# Editing a minibinder against the PAZ domain of rice Dicer homolog 2a

The target was the PAZ domain of endoribonuclease Dicer homolog 2a from Oryza sativa subsp. japonica.

Target sequence: KDIDLLQTKDGPFCRCILKNSIVCTPHNNIFYVISGFLDLDANSCLPQHDGTVVTYKDYFKTRHGLTLTFENQPLLAGSKHVKVRNFLHNCYSKKEKEPGDRYSVELPPELCRIIM

Starting minibinder: SEKRRIAEIRGDLKIMRDFLKREVKKQKKKDKKKYKKYLRLFKKAEKMLDKIDKGEATIDEITKVFQSVKKEILKIMFNN

Predicted starting complex, target first:
Amino acid sequence: KDIDLLQTKDGPFCRCILKNSIVCTPHNNIFYVISGFLDLDANSCLPQHDGTVVTYKDYFKTRHGLTLTFENQPLLAGSKHVKVRNFLHNCYSKKEKEPGDRYSVELPPELCRIIM
Amino acid sequence: SEKRRIAEIRGDLKIMRDFLKREVKKQKKKDKKKYKKYLRLFKKAEKMLDKIDKGEATIDEITKVFQSVKKEILKIMFNN
Repeated sequence: KDIDLLQTKDGPFCRCILKNSIVCTPHNNIFYVISGFLDLDANSCLPQHDGTVVTYKDYFKTRHGLTLTFENQPLLAGSKHVKVRNFLHNCYSKKEKEPGDRYSVELPPELCRIIM
Repeated sequence: SEKRRIAEIRGDLKIMRDFLKREVKKQKKKDKKKYKKYLRLFKKAEKMLDKIDKGEATIDEITKVFQSVKKEILKIMFNN
């Protein structure tokens, strides 16, 4: 399970398979455009605004009440844009234009459902 | 142009085919269910690549197969 995701860190494959894919997180019904896998997992450190450091596992548990079970899966780089809300109309025609994709969240794959 | 778009999808489909070839070998002894799913996708990708090389595929066919294979790989990886 976790091994399969770790083996997808190949840059060309990650760009090919995940770029401009749309997922949703059912717990809060937010849609994200995925740009790839991050070199992070649930055990990685996430600095908080107050200067404390927690793991992503702890963050999701305490902040969102979500228990992560696949701790070694690479996190997804997701971004929330206004255009993502119209995913049926925009996903194919949207062009990536910025150097280095912007992302706003690090998403555990187990919380995501593939839309497109 | 359409020719350029086909070449881009062909390249991406080869990357996915190579991934599928590796996964088929890995899963054969590890997970027969995933092995069968990946093998079916590998054969689908190979067949479409052959059609492209023979000039027998339209851009619409290529796009549909590419998106289908991509979506199914993601489902296996994320949703089990």

All structures and binding outcomes here were predicted by a model, and none was measured in an experiment.

The first variant, Q67L in the binder's third helix, looked like an upgrade in silico. The model could not place the starting design with confidence, but now L67 rested against target Y92. Leucine probably suited that aromatic ring better than polar glutamine did. This variant became the current lead.

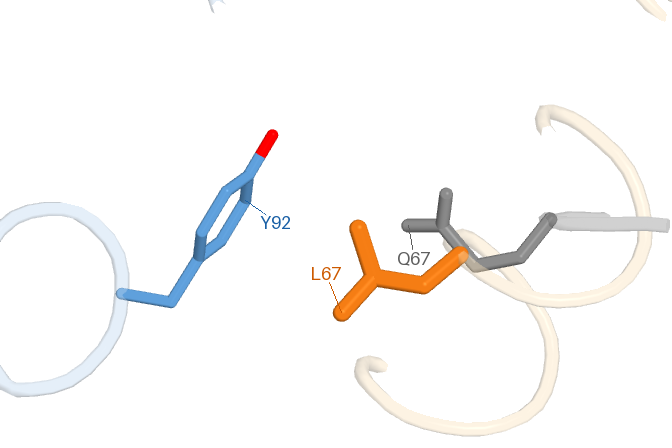
Q67L beside target Y92, with the old side chain in gray, the new one in orange and the target residue in blue. Throughout, dashed lines are the polar contacts of just the one model drawn; the text counts only contacts that most of the models share.

For D12L, in the first helix, estimated affinity was close to that of the current lead. The aspartate had touched target C16, while the leucine found no lasting partner to reward its greasier side chain. The edit was set aside.

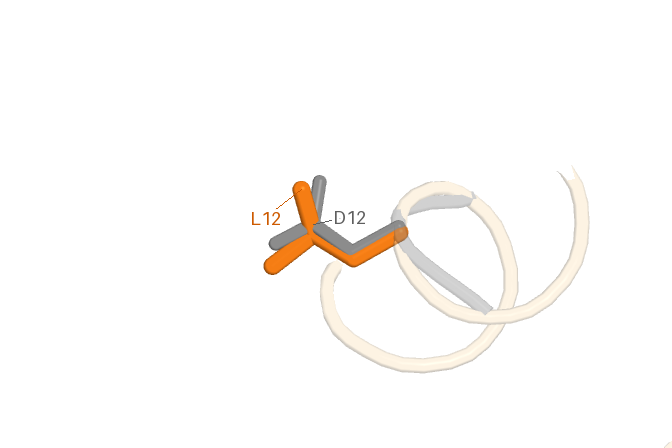
D12L, with the old binder laid onto the new pose and no target residue near enough to draw.

R5E, also in the first helix, was predicted to outperform the current lead. Arginine had hydrogen-bonded to the backbone of target Y92, whereas glutamate only grazed target Y92, S93 and K94. Elsewhere, binder K71 reached target I114, and binder M77 met target F37 and made a backbone hydrogen bond to target Q73. A negative charge may have been more welcome near target K94, though no salt bridge appeared. The edit was kept.

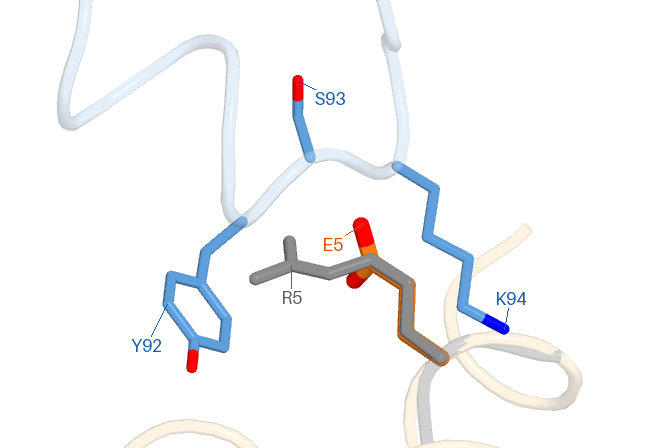
R5E near target Y92, S93 and K94, with the old binder overlaid on the new pose.

With F19W in the first helix and M77L in the third, the modelled complex formed less readily. In a shifted pose, tryptophan kept phenylalanine's contact with target F13 and added target D10. Methionine had reached target F13, I17 and F37, but leucine held only F13, and binder I15, M16 and F66 also lost packing. Neither edit could be blamed alone, and both were dropped.

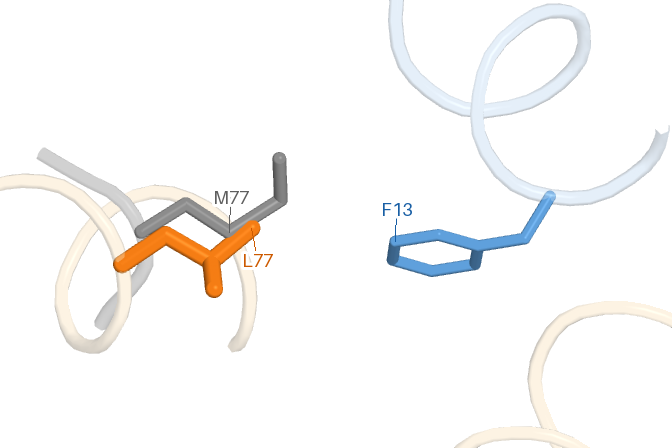
M77L near target F13, with the old binder overlaid on the new pose.

Checked computationally, F78Y in the third helix looked like a downgrade. Phenylalanine had nestled among target L18, F37, L76, P109, C112 and I114. The binder shifted, and tyrosine lay against target D2 and L6 instead. Burying a hydroxyl among those hydrophobic residues may have been too costly, and F78 stayed.

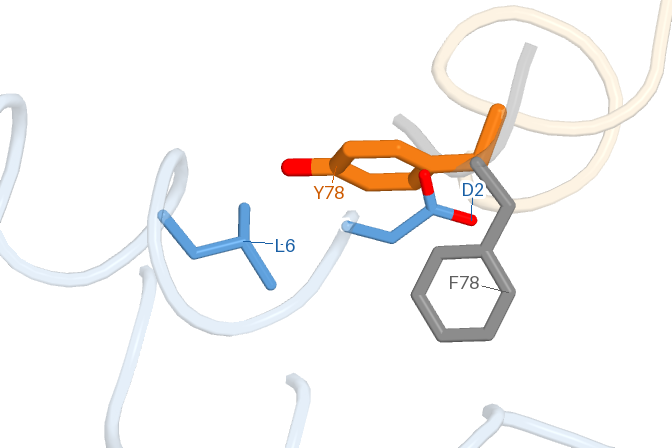
F78Y near target D2 and L6, with the old binder overlaid on the new pose.

The variant pairing K70N and F78M, both in the third helix, had an estimated affinity far below that of the current lead. It could no longer be docked reliably. Binder K70 had lain against target I17 and S21, hydrogen-bonding to that serine and to the backbone of target K19. Asparagine may have been too short for the job, but the ring of binder F78 vanished at the same time. Neither edit was kept.

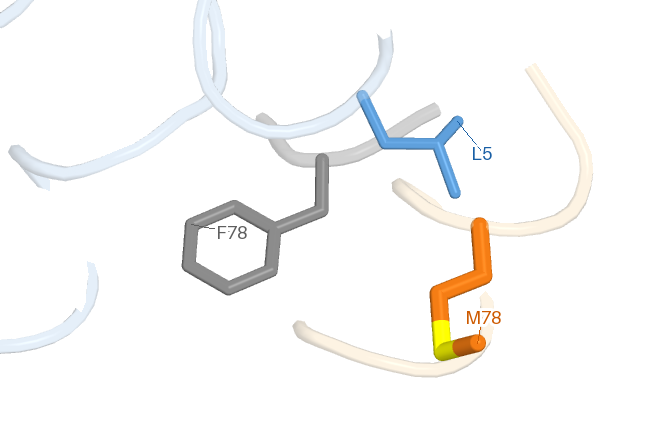
F78M near target L5, with the old binder overlaid on the new pose.

L74K, in the third helix, underperformed the current lead in the prediction. Leucine had touched target I17 and I114. Lysine touched target I17 and M116 and hydrogen-bonded to target S21 and the M116 backbone. However, the pose moved, and the contacts that binder K71 and M77 had gained with R5E disappeared, perhaps outweighing the new bonds. The current lead stood.

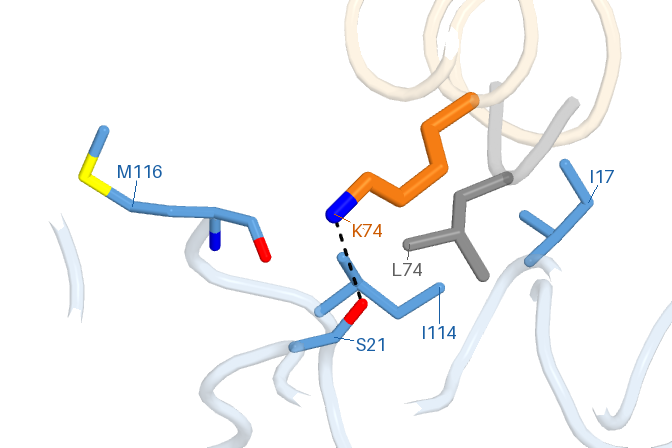
L74K among target I17, S21, I114 and M116, with the old binder overlaid on the new pose.

After F19Y, the complex was predicted to form less readily. Either ring sat against target F13, so the local contact did not explain the loss. As the binder shifted, it gained some contacts but lost the salt bridge from its D12 to target K19, along with packing between its I15 and target C16 and between its F66 and target Y92. The edit was discarded.

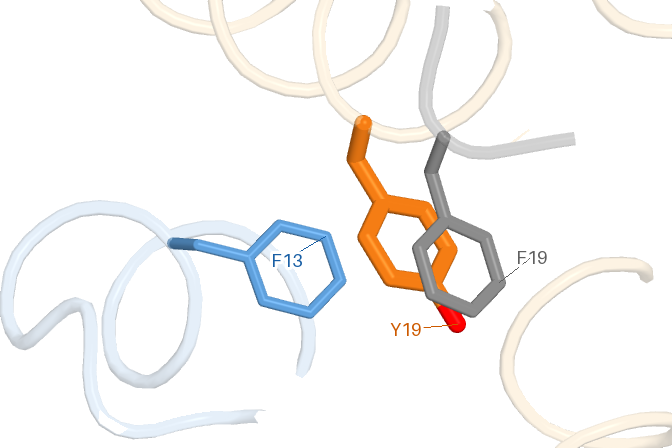
F19Y beside target F13.

The next variant combined R4Y in the first helix, F78R, and N79Y in the tail, and in silico it looked like a wash. Binder R4 had been close to the like charge of target K94, and binder N79 had touched target F70, but neither tyrosine found a steady partner. In a different pose, R78 traded phenylalanine's hydrophobic cluster for a salt bridge with target D2 and contact with target L5. Gains and losses may have cancelled, and the current lead stayed.

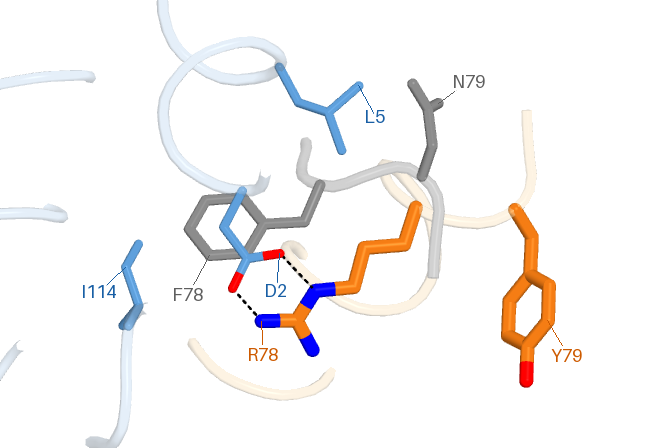
F78R and N79Y near target D2, L5 and I114, with the old binder overlaid on the new pose.

With E5R, the third-helix edit F66N, and M77L together, estimated affinity was lower than that of the current lead. No dependable pose emerged. The variant undid an earlier gain, removed a ring that had leaned on target Y92, and replaced the methionine spanning target F13, I17 and F37. Any of these could have contributed, and none was carried forward.

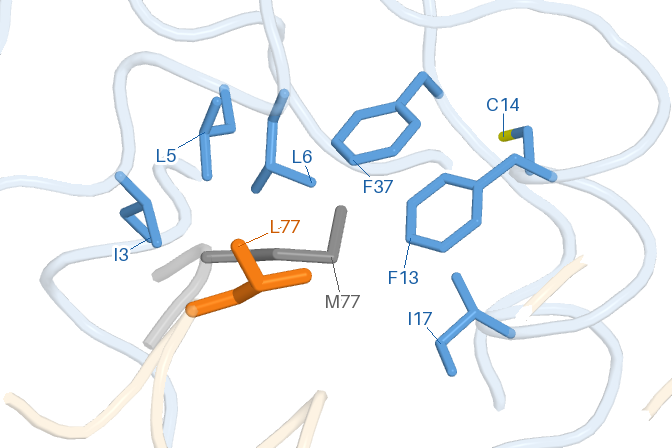
M77L among target residues including L6, F13, I17 and F37.

R10K, in the first helix, was computed to underperform the current lead. The charge was unchanged and neither side chain held on to the target, so there was no clear local cause. The pose shifted anyway, separating binder M16, F66 and K71 from target I17, Y92 and I114, respectively. Arginine was retained.

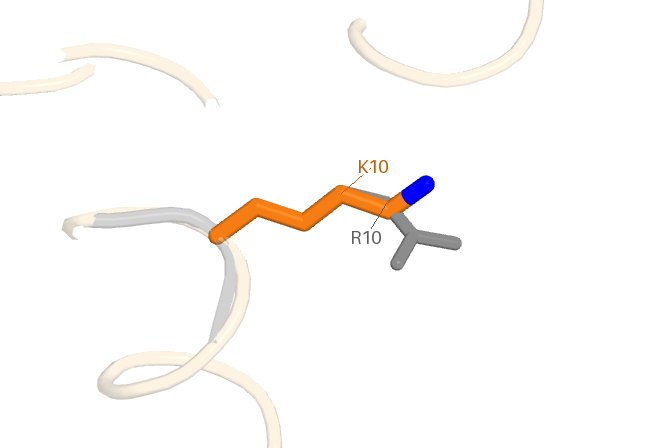
R10K, with the old binder laid onto the new pose and no target residue near enough to draw.

When F19W and L74K were combined, the modelled complex formed more readily. Tryptophan took phenylalanine's place on target F13. Lysine kept leucine's contact with target I17, gave up target I114, and hydrogen-bonded to target S21 and the M116 backbone. In the shifted pose, binder R22 formed a salt bridge with target D10, and binder K70 bonded to the backbone of target C16. L74K alone had lost ground, as had F19W with M77L, so the larger ring may have favored a pose in which the lysine's bonds paid off. This became the current lead.

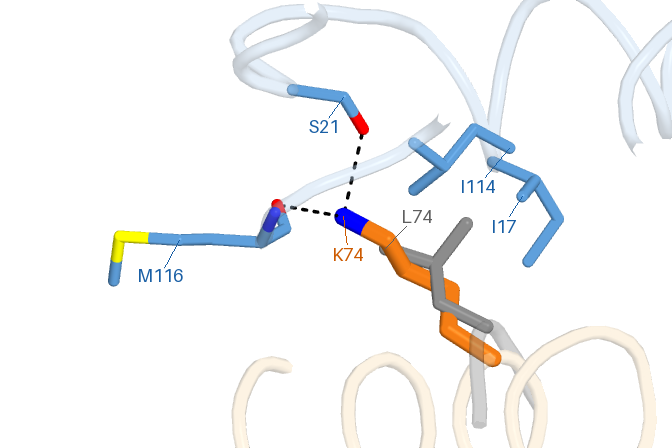
L74K beside target I17, S21, I114 and M116, with the old binder overlaid on the new pose.

In silico, K70F looked like a step down. Lysine had rested on target I17 while hydrogen-bonding to the backbone of target C16 and K19. Phenylalanine, whose side chain cannot donate such bonds, settled against target R15, C16 and L18 in a different pose. That stretch of backbone seemed to prefer a polar partner, and K70 stayed.

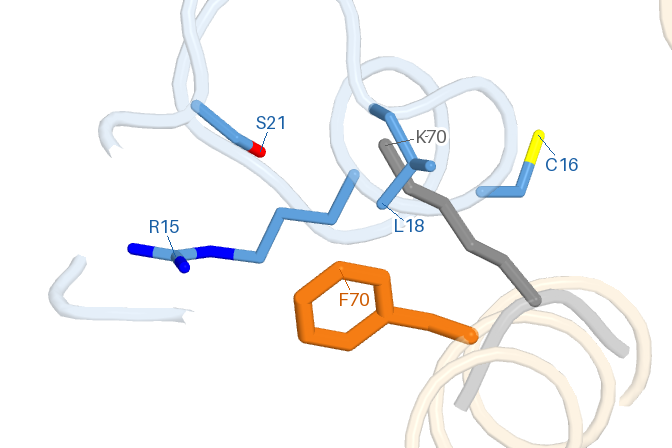
K70F near target R15, C16, L18 and S21, with the old binder overlaid on the new pose.

The variant carrying D12Q, I59F and N80L had a higher estimated affinity than the current lead. Glutamine kept aspartate's contact with target C16 but lost its salt bridge to target K19. Binder position 59, in the third helix, had no steady target contact before or after. In the tail, L80 brushed target I114 and I115 where asparagine had found no partner. These contacts did not explain the gain or single out an edit, and all three entered the current lead.

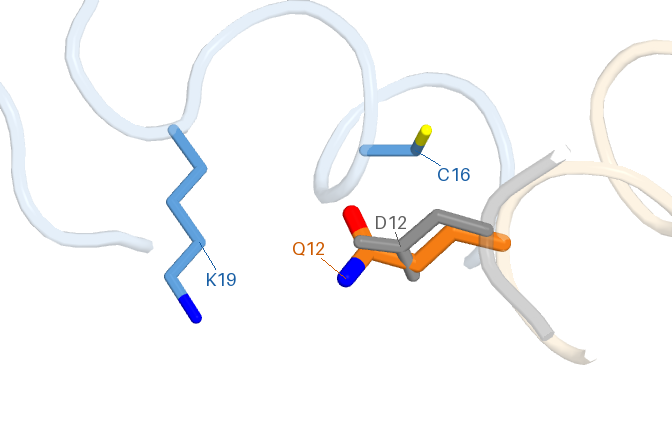
D12Q beside target C16 and K19.

M77V was predicted to perform like the current lead. Methionine had touched target L6 and F13, and valine touched target L5 and F13. Binder M16 and F78 both picked up target I17, possibly making up for the smaller side chain. Methionine was retained.

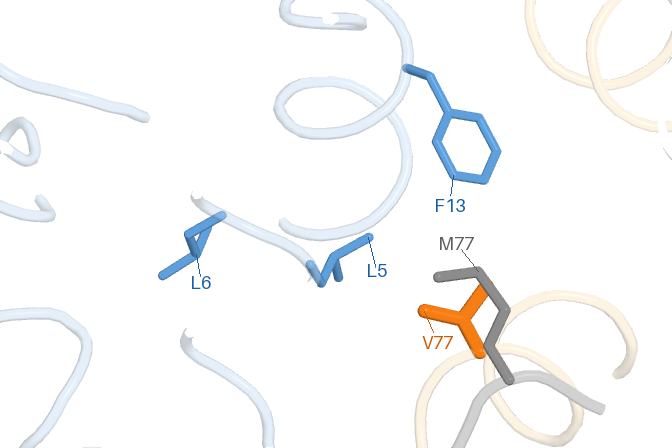
M77V beside target L5, L6 and F13.

With W19I, the complex formed far less readily in the model. Tryptophan had lain against target F13, and with isoleucine the binder had no convincing placement at all. A branched aliphatic side chain probably could not replace the broad, flat face of an aromatic ring. The edit was rejected.

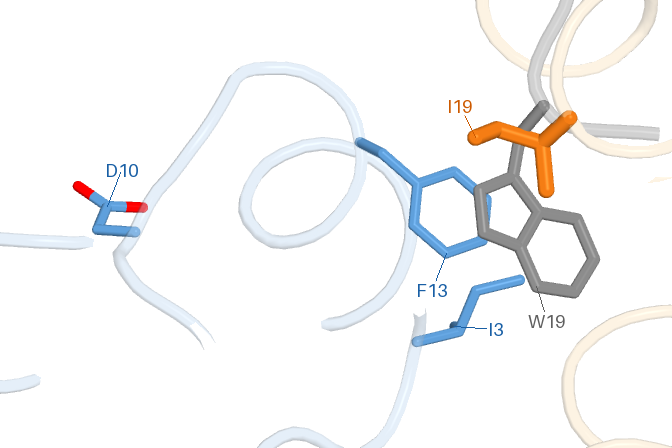
W19I with target I3, D10 and F13.

Checked computationally, the double reversion W19F and L80N looked like a draw. Phenylalanine kept target F13 and added target K9, while the tail lost its faint touch on target I114 and I115. The pose shifted, and binder E23 formed a salt bridge with target K9. The smaller ring seemed adequate in this setting, but the current lead was unchanged.

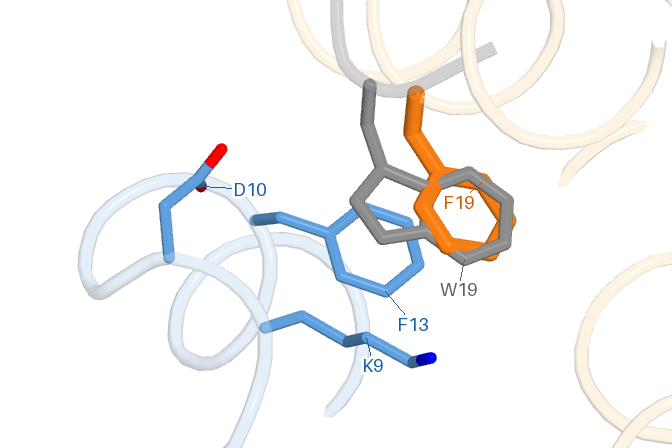
W19F beside target K9, D10 and F13.

For R22H, in the first helix, estimated affinity was about level with that of the current lead. Histidine lost arginine's salt bridge to target D10 and made no steady contact in its place, suggesting that the bridge contributed little. The edit was not adopted.

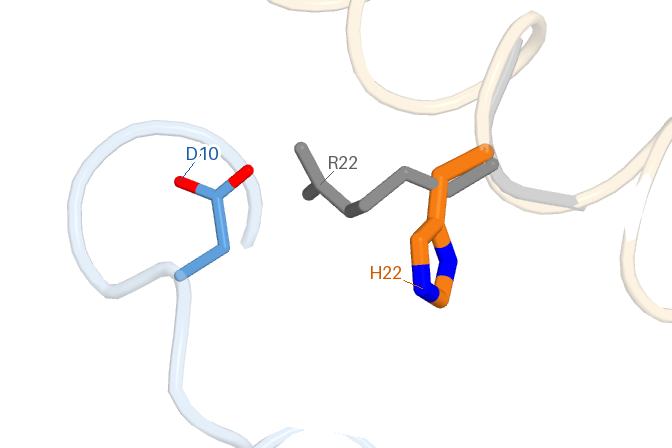
R22H near target D10.

The best design overall was the variant that added D12Q, I59F and N80L to the earlier Q67L, R5E, F19W and L74K. It was predicted to bind far better than the starting design, although confidence in its modelled interface was only moderate.

Final sequence: SEKREIAEIRGQLKIMRDWLKREVKKQKKKDKKKYKKYLRLFKKAEKMLDKIDKGEATFDEITKVFLSVKKEIKKIMFNL

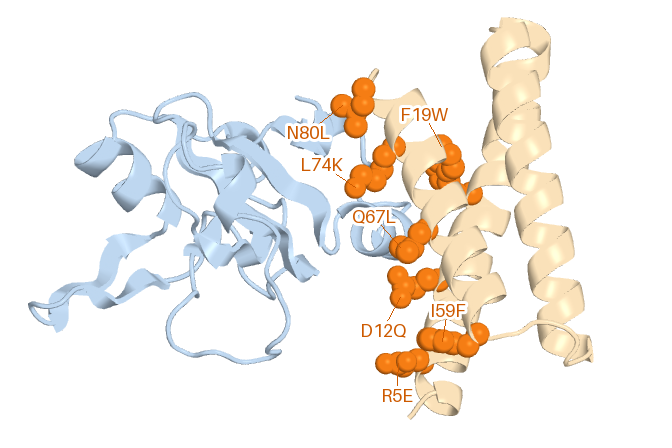
The final complex, with the target in pale blue, the binder in pale orange and side chains that differ from the start as orange spheres.

The predictions favored a binder that covered target F13 and I17 with hydrophobic side chains from two helices. Binder I15, M16, W19, I73 and M77 gathered around target F13, with I73 also reaching I17, while binder F78 lay against target D2, L6 and I114. Binder position 19 appeared to need tryptophan or phenylalanine, whereas position 77 tolerated valine as well as methionine. Beside this patch, the predictions favored lysines at binder positions 70 and 74, long enough to lie across target I17 and donate hydrogen bonds to the target's backbone or S21. Binder K74 first helped only alongside W19. Binder L67 and E5 each helped early, though neither was among the final contacts.

The changes to avoid in the binder were losing the ring at position 19, adding a hydroxyl to the ring at 19 or 78, and replacing the lysine at 70. Salt bridges to target D10 and K19 seemed expendable. Because many edits moved the whole binder, each of these predicted preferences was best supported in the sequence where it was tested.